# Fitting a nanobody to a Mycolicibacterium DUF1876 protein

The site on this DUF1876 domain-containing protein from Mycolicibacterium poses a problem of mixed chemistry. Its strands expose hydrophobic side chains among polar and basic ones, and the adjoining helical surface sets an aspartate beside arginines. A binder has to cover the greasy parts while compensating the polar groups for the water they lose.

Target sequence: MDGDHGHRTRKDWVVTVSVDEYGGQTRAKARLRWRDQEAVGVGLASMAANARYSARVGDELAVARALSDLSRRMMAGAVQHIEAIDQPGI

Starting nanobody: QVQLQESGGGLVQAGGSLRLSCAASGNIDDLLENGWYRQAPGKEREFVAAIIWSGDKFYADSVKGRFTISRDNAKNTVYLQMNSLKPEDTAVYYCASWDPIYWGQGTQVTVSS

Modelled complex:
Amino acid sequence: MDGDHGHRTRKDWVVTVSVDEYGGQTRAKARLRWRDQEAVGVGLASMAANARYSARVGDELAVARALSDLSRRMMAGAVQHIEAIDQPGI
Amino acid sequence: QVQLQESGGGLVQAGGSLRLSCAASGNIDDLLENGWYRQAPGKEREFVAAIIWSGDKFYADSVKGRFTISRDNAKNTVYLQMNSLKPEDTAVYYCASWDPIYWGQGTQVTVSS
């Protein structure tokens, strides 16, 4: 028997990835926003003259790298926050 | 709100080496990427090398194996070690950071034959 206070809370987080080309590189930015905060990861892939792989492969590499970078940035931010609590500013 | 200061350019003979430095200051905790671009006279600025937050490194095909990008987080400085220089490497080299894009003033690299 569940009362009003027994309902499960769900929070959805959305990552938006944008891809552009500049200076011969494909750049992907993976952006996560929550409340007043934002984190962005970046991934690059060469637009090599070699046609062995399609432009789709370049985009996929850039996007994958951006998501990996976003994950690492979130982890680093969490670690810094924990360290600030353990070593208050003196 | 980010300042970039390049150093290390100059004149060098083909086959020689130079090391460029890019010191970053200001609100640098939000930087996504530091990199180097170059522009030869009459040409558009082209990508050379970049290092992103994770430490992953990227190079243009024309410099792969000859140039090495690195970062010293304690000094907030990014380096470009340029070895086996060729006359075609002659350009103004610009440090860049993202996001948004900030540019340094550029440093001239001249490679004589």

All structures and binding outcomes here are computed predictions, not measurements. Numbering runs sequentially along each chain, without an antibody scheme. Each candidate is compared with its parent, the best design so far, and its mutations are kept only if it becomes the new parent.

## N34Q/F58N

The binder's Asn34, in CDR1, has no steady target contact, while Phe58 in CDR2 lies against target Leu44 and Arg65. Replacing both is predicted to be helpful, and this candidate becomes the parent. Asn58 still touches Leu44 and adds hydrogen bonds to target Gln25 and Ser46. Gln34 finds no steady partner. The new bonds are a plausible cause, though the two mutations are not separated here.

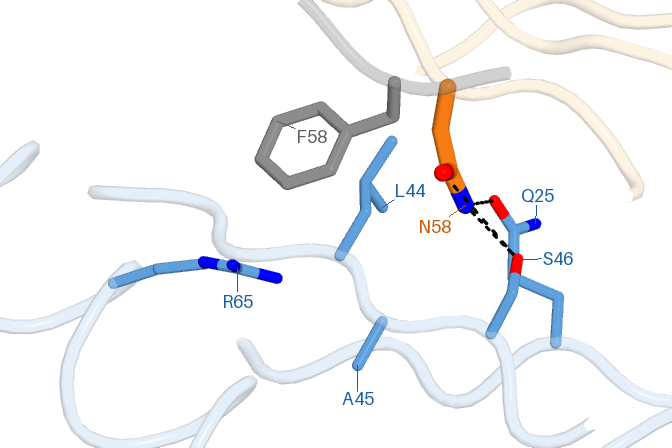
F58N, with the old side chain in gray, the new one in orange, and target residues including Gln25, Leu44 and Ser46 in blue. These views use one predicted model apiece and draw its polar contacts as dashes; the text counts only contacts that most of the models share.

## I52N

Ile52 in CDR2 rests on target Val42 and Leu44. With asparagine there, the candidate is expected to be a weaker binder. Asn52 hydrogen-bonds to the target's Val42 backbone and Asp69, but the isoleucine's packing goes, as does the bond from binder Glu33 to target Gln25. In this parent, the gains apparently do not cover the losses.

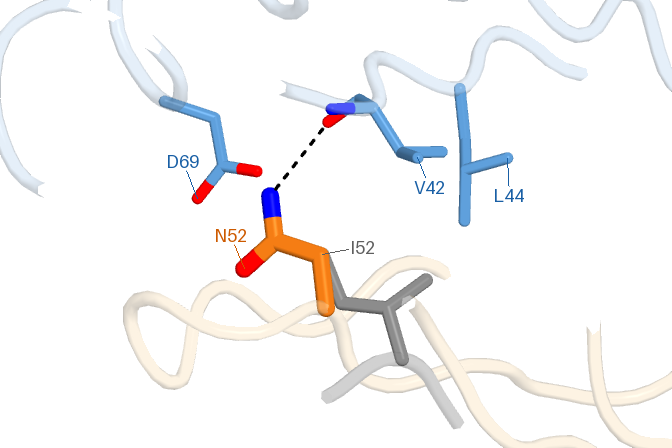
I52N beside target Val42, Leu44 and Asp69.

## A50R

Ala50 in CDR2 only grazes target Gln25 and Leu44. Arginine is predicted to be harmful. It reaches both and hydrogen-bonds to Gln25, but brings its charge near target Arg27, and the backbone bond between binder Phe47 and target Gly23 disappears. Repulsion and crowding probably both contribute.

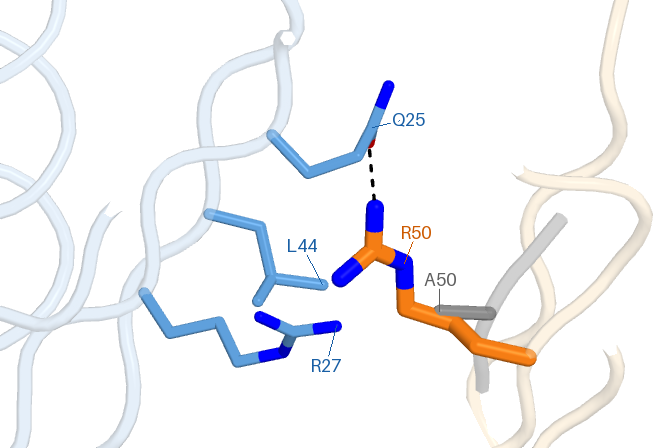
A50R with target Gln25, Arg27 and Leu44.

## S54D/N58R

In CDR2, Ser54 brushes target Asp69 and Arg72, while Asn58 bonds to target Gln25 and Ser46 and touches Leu44. This candidate is expected to be a far weaker binder. It has no reliable placement on the target, so contacts cannot tell us which new charge is responsible.

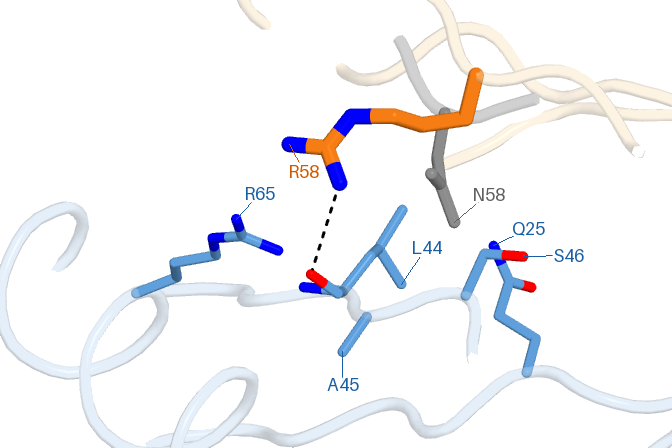
N58R near target Gln25, Leu44, Ser46 and Arg65.

## N58E/W98Y

Here binder Asn58, the partner of target Gln25 and Ser46, becomes glutamate, and Trp98 in CDR3, which leans on target Arg27 and Val42, becomes tyrosine. The pair is predicted to be very harmful. The modelled complex is too uncertain to interpret, and either the added charge or the smaller ring could be at fault.

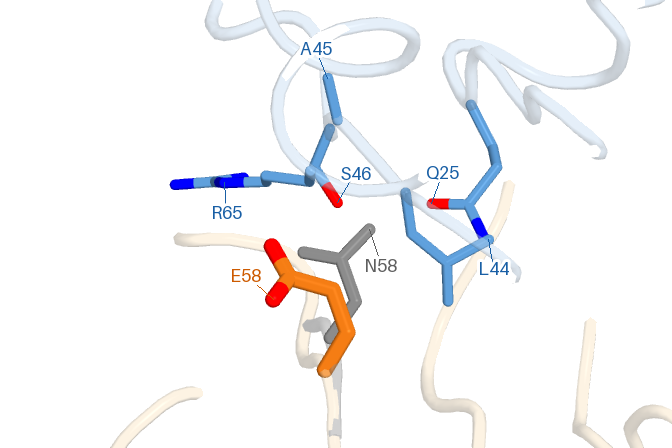
N58E near target Gln25, Leu44, Ser46 and Arg65.

## E33V/W53H/I101F

Glu33 in CDR1 forms a salt bridge with target Arg27 and a hydrogen bond with Gln25. Trp53 in CDR2 covers target Val42, Asp69 and Arg73 and bonds to Asp69, while Ile101 in CDR3 scarcely reaches Arg27. Together, the mutations are predicted to be helpful, and all three pass into the new parent.

Val33 settles on target Leu44. His53 keeps the bond to Asp69 and adds one to Arg73, and Phe101 lies against target Tyr22 and Arg27. Better packing and polar pairing seem to outweigh the lost salt bridge, although no single mutation can take the credit.

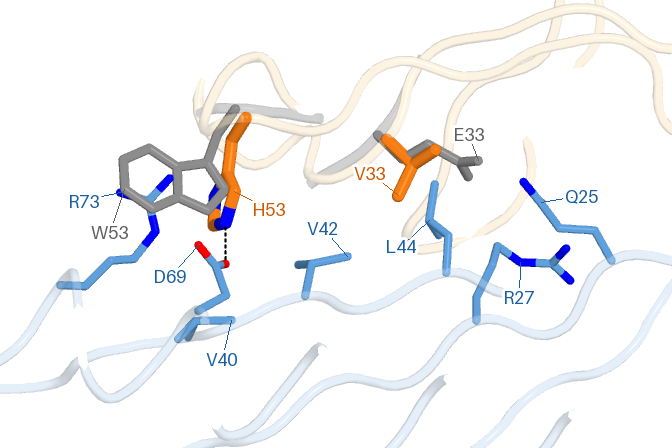
W53H and E33V with target Gln25, Arg27, Val42, Leu44, Asp69 and Arg73.

## V33N/I52M/D56G

Binder Val33 touches target Leu44, binder Ile52 spans target Val42 and Leu44, and Asp56 in CDR2 pairs with target Arg72. Changing all three gives a candidate expected to be a much weaker binder, with no dependable bound arrangement. Giving up a hydrophobic contact and a salt bridge together may be too costly, and glycine could also loosen the loop.

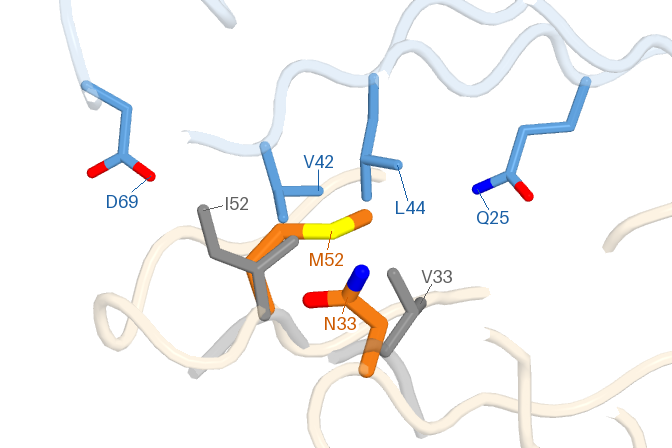
I52M and V33N laid onto the parent's pose, with target Gln25, Val42, Leu44 and Asp69.

## L32K

Leu32 in CDR1 sits against target Lys29, Val40 and Val42. Lysine is predicted to be strongly harmful. It still reaches the valines but no longer packs against Lys29. The likely trouble is a positive charge placed on a hydrophobic patch, next to another lysine.

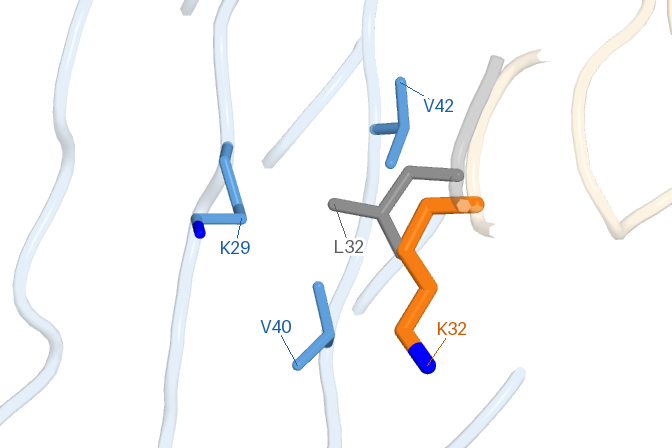
L32K against target Lys29, Val40 and Val42.

## N58F

In this parent, binder Asn58 bonds to target Gln25 and touches Leu44. Restoring the original phenylalanine is predicted to be harmful. The ring keeps the Leu44 contact but cannot make the Gln25 bond, and the backbone of binder Tyr59 loses its bond to target Ser46. This isolates position 58 and suggests that its polar interactions are worth more than extra hydrophobic surface.

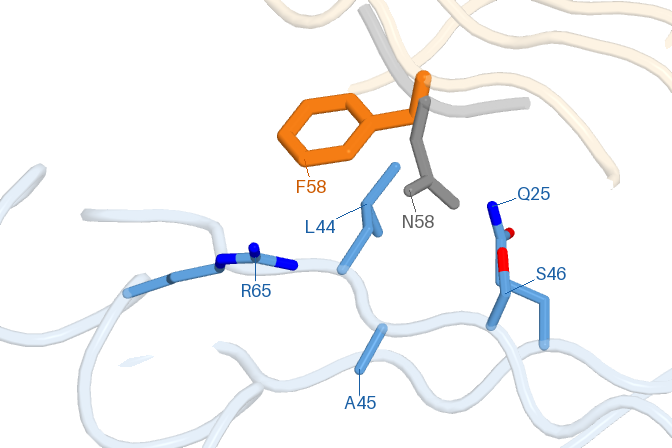
N58F with target Gln25, Leu44 and Ser46.

## S54R/F101M

Binder Ser54 is in marginal contact with target Asp69, Arg72 and Arg73, and binder Phe101 rests on target Tyr22 and Arg27. The double mutation is predicted to be harmless but no improvement, so the parent stays. Arg54 gains a salt bridge to Asp69 while approaching the like charge of Arg73. Binder His53 loses its Asp69 bond and its Arg73 packing, and Met101 retains only Tyr22. Gains and losses may simply cancel.

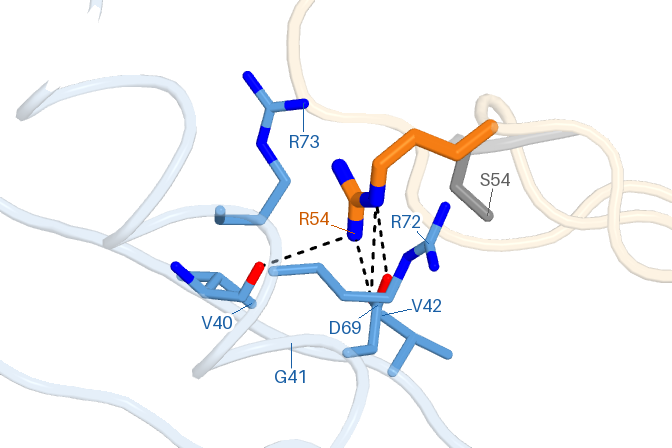
S54R near target Asp69, Arg72 and Arg73.

## S54D

Binder Ser54, at the fringe of target Asp69, Arg72 and Arg73, now changes alone. The aspartate variant is expected to be a far weaker binder, and its position on the target is unresolved. Repulsion from Asp69 is a reasonable guess, despite the nearby arginines. S54D could therefore account for the earlier S54D/N58R result, which leaves the effect of Arg58 unknown.

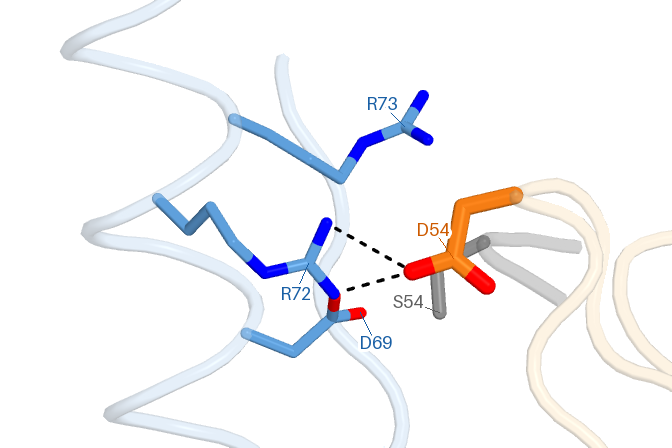
S54D with target Asp69, Arg72 and Arg73.

## I52V/Y59T/W98L

Binder Ile52 covers target Val42 and Leu44, and Tyr59 in CDR2 bonds through its backbone to target Ser46. Binder Trp98 lies across target Asp20, Arg27 and Lys29, hydrogen-bonding to Asp20. Shrinking all three is predicted to be severely harmful. No trustworthy complex emerges, so lost packing surface is only a possible explanation, and the blame cannot be divided.

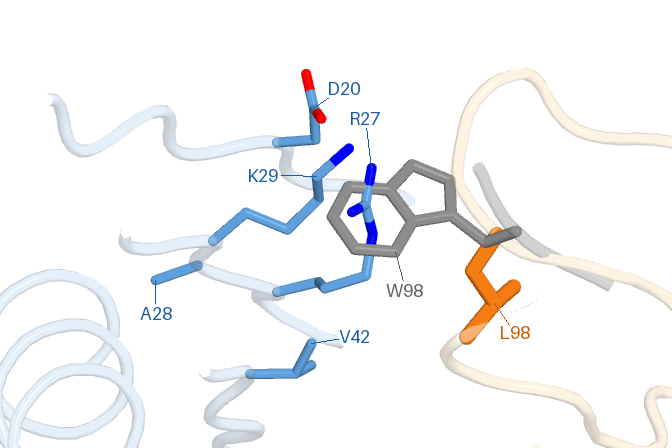
W98L with target Asp20, Arg27, Lys29 and Val42.

## L32W

Binder Leu32, on target Lys29, Val40 and Val42, is exchanged for a much larger side chain. Tryptophan is predicted to be harmless, with no clear gain, and leucine is retained. The ring touches the same residues. Set beside L32K, this suggests that the patch accepts bulk more readily than positive charge.

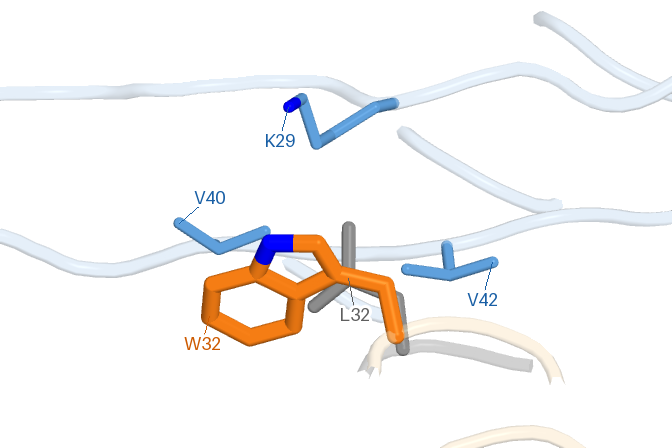
L32W against target Lys29, Val40 and Val42.

## I52N

Binder Ile52 still rests on target Val42 and Leu44, but the parent has acquired E33V/W53H/I101F since this mutation was first tried. The candidate is expected to be a stronger binder and becomes the parent.

Asn52 again bonds to the Val42 backbone, this time also packing against that residue. Its neighbours gain too: binder His53 bonds to the backbone of target Val40, and binder Ser54 to target Asp69 and Arg73. Perhaps the smaller residue at 53 lets CDR2 settle into this network, although any of the three intervening mutations could explain the reversal.

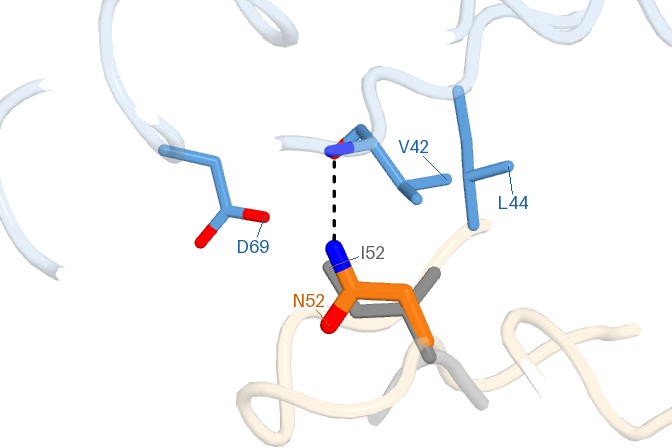
I52N with target Val42, Leu44 and Asp69.

## H53W/D56T/N58F

Binder His53 bonds to the target's Val40 backbone and Asp69 and touches Val42 and Arg73. Binder Asp56 pairs with target Arg72, though close to Asp69, and binder Asn58 bonds to target Gln25 while touching Leu44 and Ala45. Replacing the three is predicted to be very harmful and leaves no credible docking geometry. N58F was already unfavorable in the previous parent, and the other changes plausibly strip more polar contacts from CDR2.

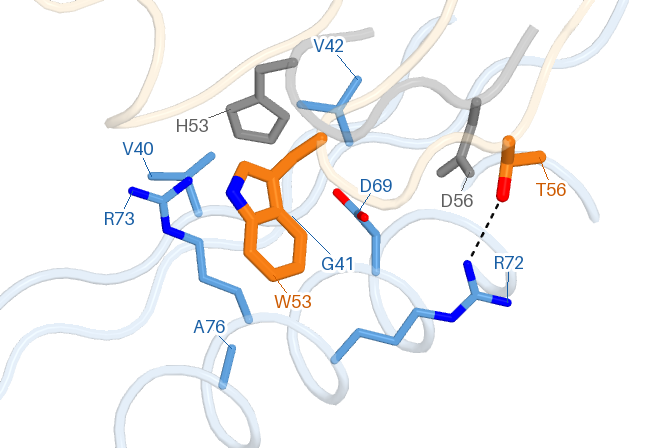
H53W and D56T with target Val40, Val42, Asp69, Arg72 and Arg73.

## N58Y

Binder Asn58, in contact with target Gln25, Leu44 and Ala45, becomes tyrosine. This candidate is expected to be a much weaker binder. Tyr58 keeps only the Leu44 contact, and the binder's framework Tyr37 loses its hydrogen bond to target Arg27. As with phenylalanine, a large ring seems to disturb the surrounding polar contacts, and the hydroxyl does not rescue them.

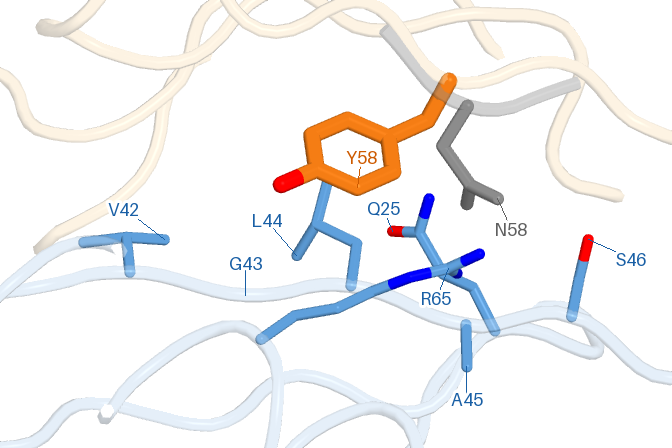
N58Y near target Gln25, Leu44, Ala45 and Ser46.

## What this target wants from a binder

The best design carries E33V/N34Q/I52N/W53H/F58N/I101F. It is expected to be a far stronger binder than the starting nanobody, and its interface is predicted with confidence.

Final sequence: QVQLQESGGGLVQAGGSLRLSCAASGNIDDLLVQGWYRQAPGKEREFVAAINHSGDKNYADSVKGRFTISRDNAKNTVYLQMNSLKPEDTAVYYCASWDPFYWGQGTQVTVSS

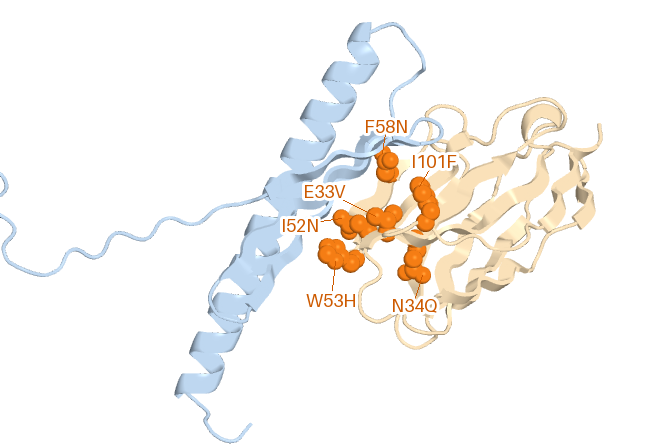
The whole final complex, with the target pale blue, the binder pale orange, and side chains that differ from the start as orange spheres.

The predictions favor hydrophobic CDR1 residues over the target's strands: leucine or tryptophan at binder position 32 for target Val40 and Val42, and valine at 33 for Leu44. Binder Tyr37, Trp98, Phe101 and Trp103 supply aromatic surface around target Tyr22 and Arg27. Binder Phe47 bonds to the backbone of target Gly23, and binder Asp99 pairs with target Lys29. Of these positions, only 32 was varied alone.

In CDR2, they favor compact polar side chains: Asn52 and His53 for the backbone of target Val42 and Val40, Ser54 for target Asp69 and Arg73, Asp56 for target Arg72, and Asn58 for target Gln25. The preference for Asn52 depends on context, appearing only with E33V/W53H/I101F in place.

On the binder, the predictions argue against lysine at 32, arginine at 50, aspartate at 54, and phenylalanine or tyrosine at 58. The likely lessons are to be wary of adding a charge beside a like one, and of putting a bulky ring where a small amide already makes hydrogen bonds.